# Fitting a minibinder to the EH domain of Intersectin-1

A tryptophan, with its broad aromatic ring and a ring NH that can donate a hydrogen bond, is the most distinctive residue at this site on the EH domain of human Intersectin-1. Facing it is a 64-residue minibinder with two helices.

Target sequence: SRLKYRQLFNSHDKTMSGHLTGPQARTILMQSSLPQAQLASIWNLSDIDQDGKLTAEEFILAMHLIDVAMSGQPLPPVLPPEYIPPSFRR

Starting binder: NNSLAHLSERERKIVLLIRLIRIAIRQIREYIRRGGSPEDREAFEFRLMMTLEGITQLIEDLAQ

Structure prediction before any mutation:
Amino acid sequence: SRLKYRQLFNSHDKTMSGHLTGPQARTILMQSSLPQAQLASIWNLSDIDQDGKLTAEEFILAMHLIDVAMSGQPLPPVLPPEYIPPSFRR
Amino acid sequence: NNSLAHLSERERKIVLLIRLIRIAIRQIREYIRRGGSPEDREAFEFRLMMTLEGITQLIEDLAQ
């Protein structure tokens, strides 16, 4: 599923900028049909560097969190360490 | 103990509402702390709009 989400990211990042803008990412996340309150939580958890854009790693994290919410599991109030991409943990 | 599964649907919405309000406050304080630069403004406005939309939805749901 990680590869699938990376490919989805690449299909929307046509300029090869390395990120999706907030509006681009929001449009994709809204396709999940999750309530906006949960999408707001997912956005806040996945935008790790708080720059209002999602890198590929942040996008993959957002898609994983959507899977968690869609499975009926409650979203965590803060991102668990095991969810933080290796590129951010250094 | 962080699970919402033992709470009623209304209680879960209240917990999430409080969570989003705290997020909105943090977003505003961080933006002010950074000086409110033009390059930060677009990102801040988008993040706050997302959070406020979630807050509004929950308030409307709870007011029924």

The structures and binding effects here are all model predictions, and experiments might show something different. Each mutant is made from the best design so far, the parent, and compared with it.

At the start, the binder's second helix runs past the tryptophan, W43, and reaches target P35, Q36 and A37. Its first helix meets target A37, A40 and N44 and, along with its N-terminal loop, touches the target's proline-rich loop at P74 to P77.

## 1. T51N and Q57E

Should the binder carry T51N and Q57E, its predicted affinity rises sharply. In helix 2, T51 only grazes target A40, whereas the longer N51 hydrogen bonds to target N44. E57 does what Q57 did, resting against target P35 and Q36 and bonding to the backbone of Q36 and A37. Binder R19 loses its bond to the target's L75 backbone.

The new pairing of amides is a plausible source of the gain, though neither substitution is tested alone. Both carry forward.

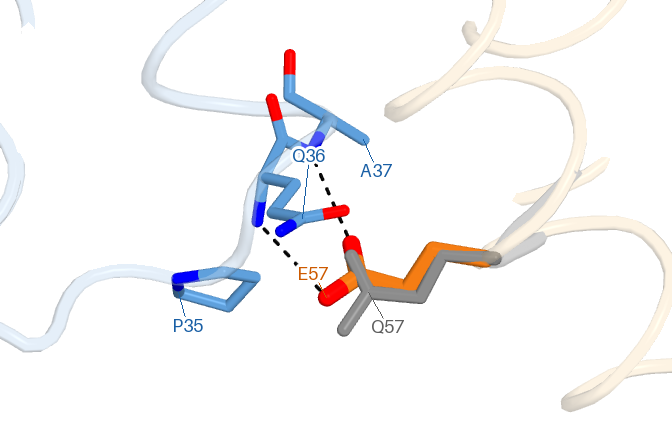
Q57E beside target P35, Q36 and A37, with the old side chain in gray, the new one in orange and target residues in blue. Here and below, any dashes link polar atoms that lie close in one sampled model; a bond that most other predictions lack is treated as absent in the text.

## 2. R19Q

R19Q leaves the binder's modelled hold about as it was. Arginine in helix 1 lies against target P77, which the shorter glutamine hardly reaches, and binder M50 slips off target L39. These changes seem to cost little, and the parent stays.

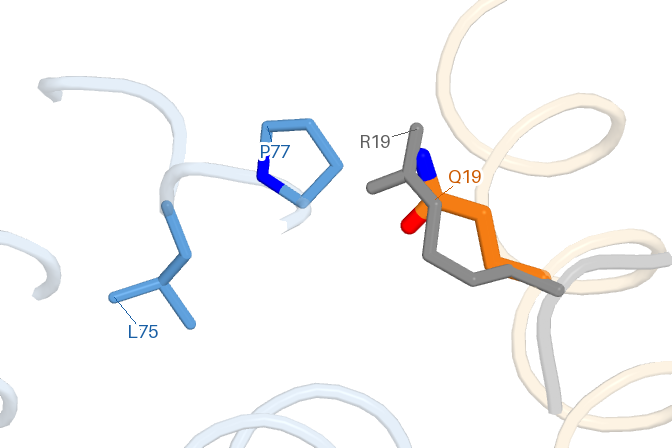
R19Q with target L75 and P77.

## 3. L16K, F46H and R47H

With L16K, F46H and R47H, computed affinity worsens greatly. In helix 1, K16 gives up leucine's contact with target A37. In helix 2, H46 keeps target G22, R26 and W43 but loses P23. H47 trades arginine's bond to the target's Q50 backbone for bonds to W43, D47 and the G52 backbone.

Binder L20 also leaves target A40. Lost nonpolar packing may outweigh the new hydrogen bonds, and the mutant is dropped.

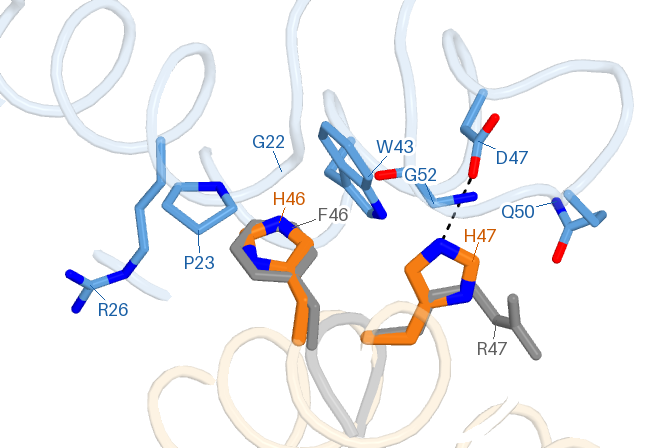
R47H and F46H among target residues including G22, P23, W43 and D47.

## 4. L20I, A43N and M50F

Carrying L20I, A43N and M50F, the binder is predicted to bind less well than the parent. I20 in helix 1 keeps target A37 but loses A40. In helix 2, N43 retains alanine's contact with target D51 and adds bonds to the backbone of Q50 and G52, while F50 adds target A40 to methionine's partners.

The contacts mostly grow, so they do not readily explain the decline. The parent stays.

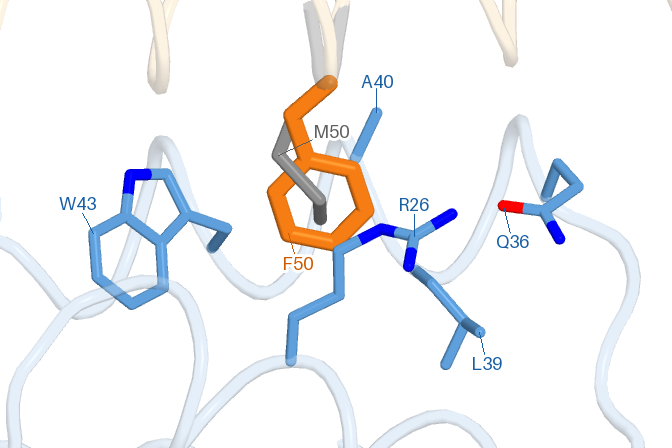
M50F with target R26, Q36, L39, A40 and W43.

## 5. L16Q and N51I

Should the binder take on L16Q and N51I, its expected affinity falls slightly. Q16 still meets target A37, but the I51 side chain cannot hydrogen bond to target N44 and merely brushes A40. Binder L20 loses target A40 too.

New bonds from binder Q27 to target N44, and from binder R19 to the proline-rich loop's backbone, may soften the loss. Neither substitution is kept.

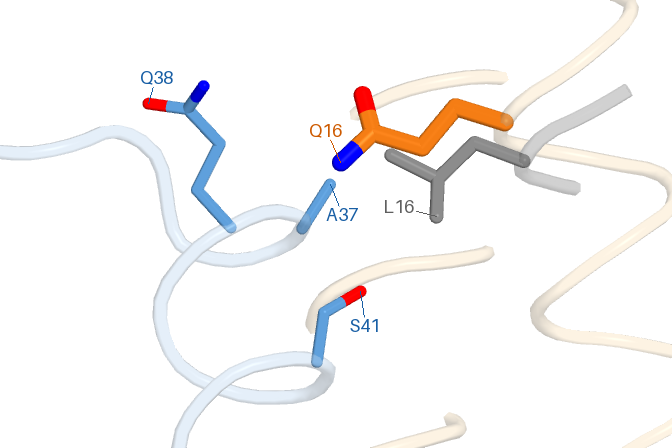
L16Q with target A37, Q38 and S41.

## 6. R12Q and E53M

R12Q and E53M leave the predicted grip essentially unchanged. Neither residue at position 12 in helix 1 has a lasting target contact. In helix 2, the salt bridge from E53 to target R26 gives way to methionine packing against R26 and Q36, and binder Q27 bonds to target N44. It looks like an even trade, and the parent stays.

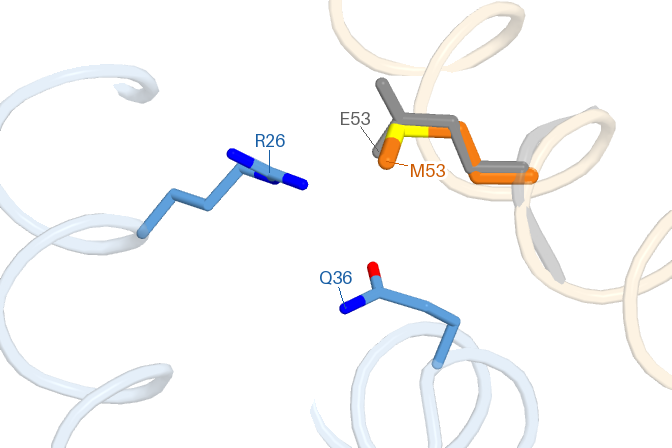
E53M with target R26 and Q36.

## 7. T56R

With T56R, computed affinity is maintained. Threonine in helix 2 has no regular partner on the target, while the long arginine reaches target Q36 with a hydrogen bond. Binder E53 loses its salt bridge and binder L20 its contact with target A40, perhaps cancelling the benefit. T56R is not kept.

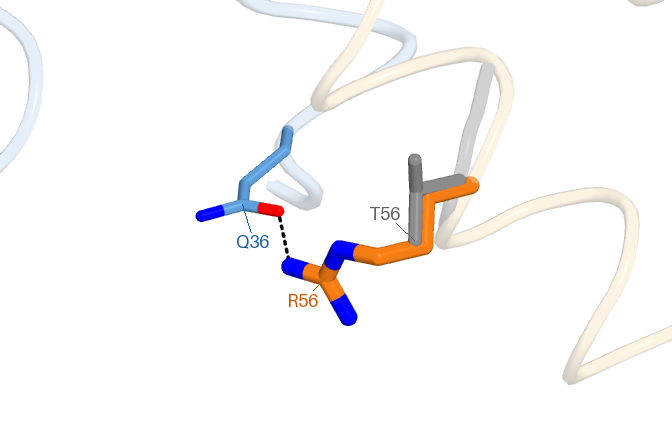
T56R with target Q36.

## 8. S3P, R19Q and E53M

Carrying S3P, R19Q and E53M, the binder is slightly improved in predicted binding. P3 in the N-terminal loop settles against target P77, where serine made no lasting contact. Q19 keeps arginine's packing with P77 and now bonds to its backbone. M53 again exchanges the salt bridge for contact with target R26 and Q36.

Binder N2 also bonds to the backbone of target P74, and binder R12 leans on that proline. A stiffer N-terminal loop may help, although S3P is not tested alone. All three substitutions enter the new parent.

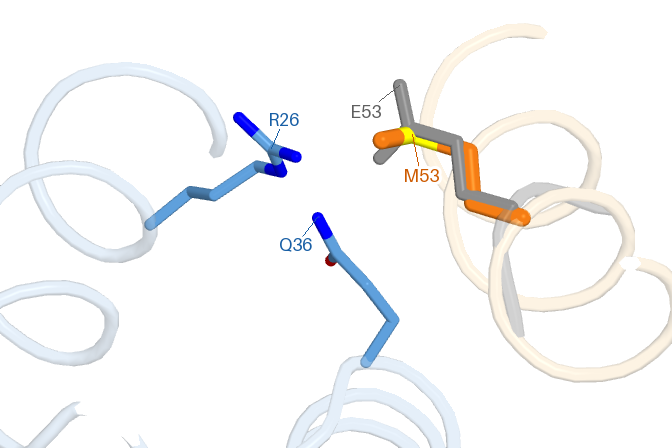
E53M alongside target R26 and Q36.

## 9. R12Q and R26E

Should the binder carry R12Q and R26E, its modelled affinity holds steady. Q12 lies against target P74 as arginine did, and the binder's own position 26, in helix 1, has no stable target contact with either charge. Binder R47 gains packing with target W43 and Q50, while binder M53 loses target R26. The parent stays.

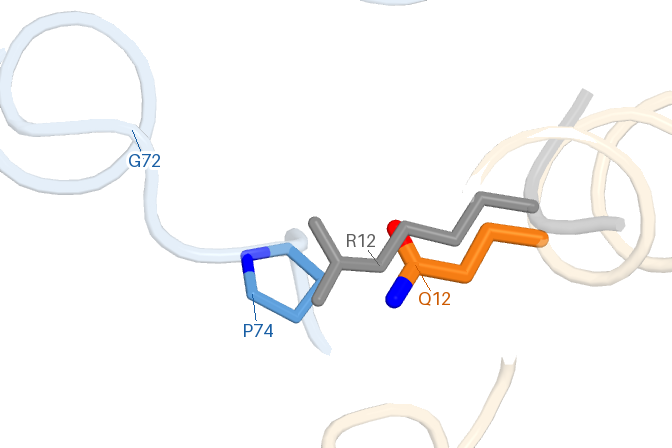
R12Q with target G72 and P74.

## 10. F46L and R47L

F46L and R47L leave the predicted hold looser. F46 spans target G22, P23, R26 and W43, but leucine reaches only G22. L47 sits against target W43 and G52, giving up arginine's bond to the Q50 backbone.

Leucine is hydrophobic too, but may be too small to replace the flat ring at position 46. Either substitution could contribute, and both are dropped.

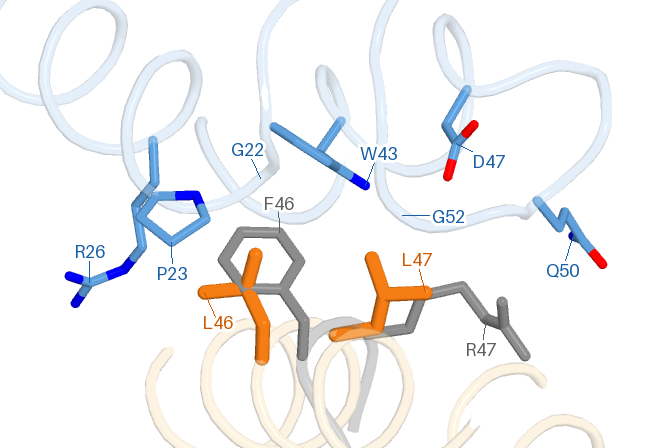
F46L and R47L among target residues including G22, W43, Q50 and G52.

## 11. R12Q, V15A and E39K

With R12Q, V15A and E39K, computed affinity improves slightly. Q12 preserves the contact with target P74. Binder positions 15 in helix 1 and 39 in helix 2 have no consistent target contact before or after, so the contacts do not explain the gain. All three carry forward.

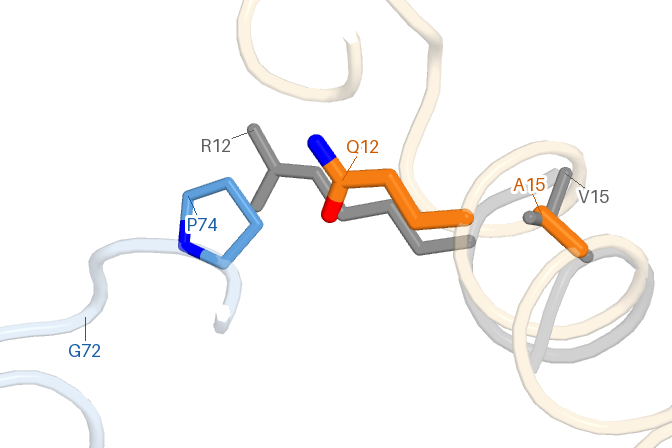
R12Q and V15A with target G72 and P74.

## 12. R47Y

Carrying R47Y, the binder is impaired in predicted binding. In this parent, R47 only skims target W43 and Q50. Tyrosine presses against W43 and G52 and hydrogen bonds to D47 and the G52 backbone, yet binder L20 loses target A40. Accommodating the bulky ring may disturb the fit elsewhere. The parent stays.

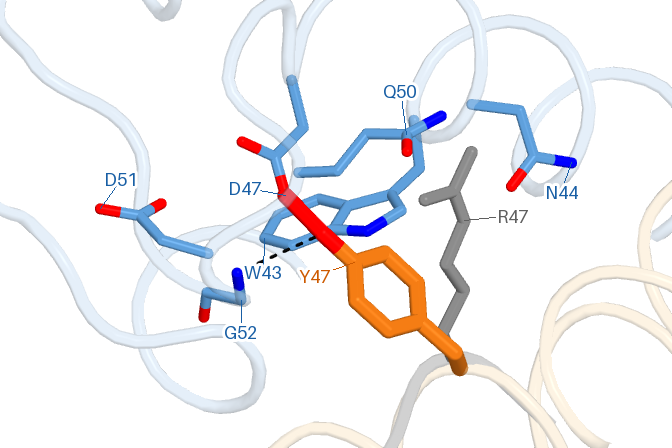
R47Y among target residues including W43, D47, Q50 and G52.

## 13. Q19H, R26E and T56R

Should the binder take on Q19H, R26E and T56R, its expected affinity falls. H19 reproduces glutamine's contacts with target P77, and binder positions 26 and 56 have no settled target partner before or after.

The N-terminal loop rearranges: binder P3 and L4 leave target P77, while binder N1 and N2 find new hydrogen bonds. That shift may account for the loss, but it cannot be pinned on one substitution. None is kept.

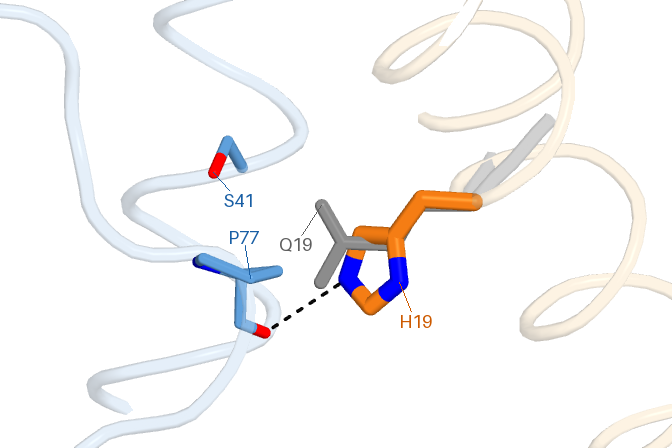
Q19H with target S41 and P77.

## 14. Q19Y, F46Y and R47T

Q19Y, F46Y and R47T leave the modelled hold far looser. Y19 touches target S41 and P77 but lacks glutamine's backbone bond. Y46 gains a bond to the target's G22 backbone and loses target R26, while T47 bonds to target W43.

Binder N2, L4 and M50 also lose packing. The new polar contacts apparently fail to repay these losses, and the parent stays.

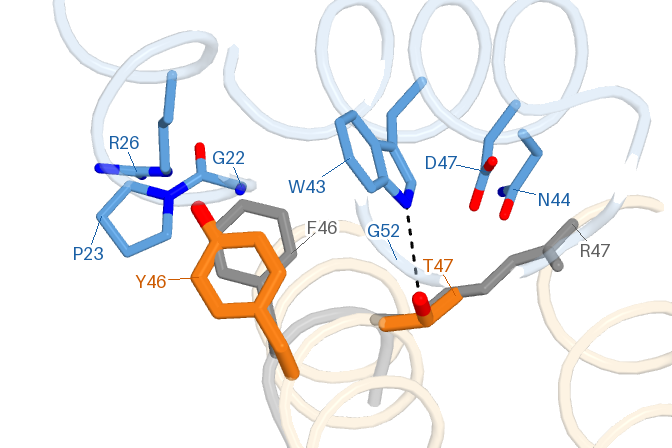
F46Y and R47T among target residues including G22, P23, R26 and W43.

## 15. Q12R

With Q12R, predicted affinity is maintained. Either side chain rests on target P74, although with arginine, binder N2 and L4 lose their packing against target P76 and P77. This reversal suggests that the small gain in mutant 11 owes more to V15A, E39K or both. Q12 stays.

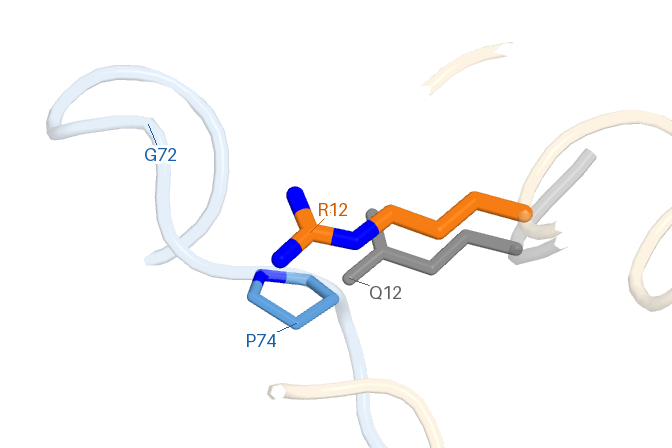
Q12R with target G72 and P74.

## 16. F46V and L58F

Carrying F46V and L58F, the binder is severely impaired in computed binding. In the parent, F46 covers the target patch around W43, and L58, late in helix 2, meets target A37. The mutant cannot be placed reliably on the target, so its contacts are unknown. Shrinking one side chain and enlarging the other could each spoil the fit. Both are dropped.

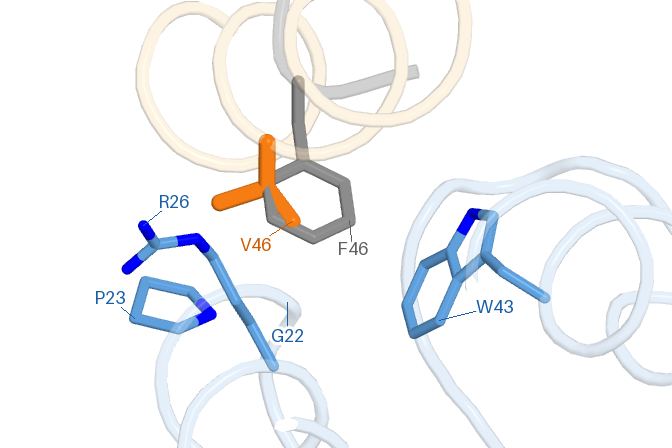
F46V with target G22, P23, R26 and W43.

## 17. R47H

Should the binder carry R47H, its predicted affinity rises slightly. Arginine's glancing contacts give way to a histidine that both packs against and hydrogen bonds to target W43 and D47. Its compact polar ring seems to suit this spot better than the larger tyrosine.

R47H carries forward. Its result alone suggests that L16K, F46H or both drive the loss in mutant 3, though the parent there differs.

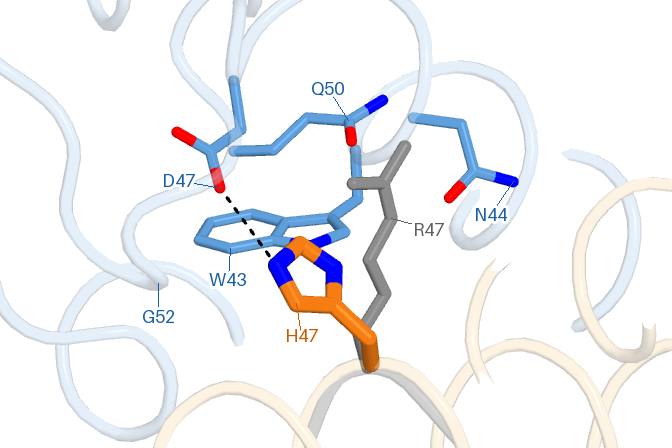
R47H with target W43, N44, D47, Q50 and G52.

## 18. N2I

N2I leaves the expected hold looser. N2 bonds to the backbone of target P74 and L75 and nestles against P76. Isoleucine's side chain cannot make those bonds and finds no stable contact. Binder P3, L4 and Q12 also lose the target's prolines, suggesting that N2 anchors this whole corner. The parent stays.

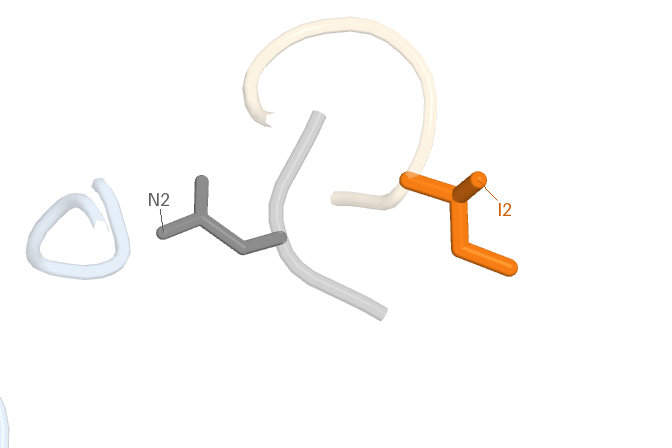
N2I, with the old binder laid onto the new pose and no target residue close enough to draw.

## The resulting design

Mutant 17 is the best overall, with a confidently modelled interface and far better predicted binding than the start. It carries S3P, R12Q, V15A, R19Q, E39K, R47H, T51N, E53M and Q57E.

Final binder: NNPLAHLSEREQKIALLIQLIRIAIRQIREYIRRGGSPKDREAFEFHLMMNLMGITELIEDLAQ

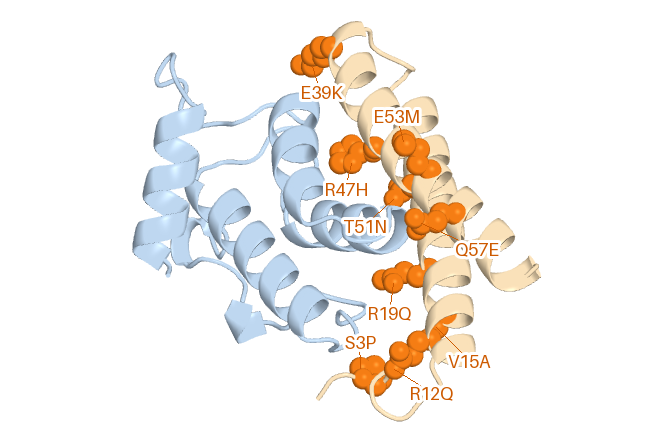
The whole final complex, with the target in pale blue, the binder in pale orange and side chains that differ from the start as orange spheres.

## What this target wants from a binder

Around target W43, the predictions favor phenylalanine at binder position 46 and a compact hydrogen-bonding histidine at 47, with M50 packed alongside. Every mutant that replaces F46 fares worse, though each also carries other substitutions.

Further along the binder, they favor an amide at 51 facing target N44, and leucines at 16, 20 and 58 over the small nonpolar surface of target A37 and A40. Binder position 57 reaches the target backbone with glutamine or glutamate, and 53 accepts glutamate or methionine.

At the target's proline-rich loop, the favored arrangement has binder N2 and Q19 bonding to the backbone while P3 and L4 lie against target P77. Binder position 12 tolerates arginine or glutamine.

The predictions argue against isoleucine at 2, tyrosine at 47, and giving up established packing for extra hydrogen bonds. Several mutants gain such bonds and still lose predicted affinity, so judge each new contact together with what it displaces.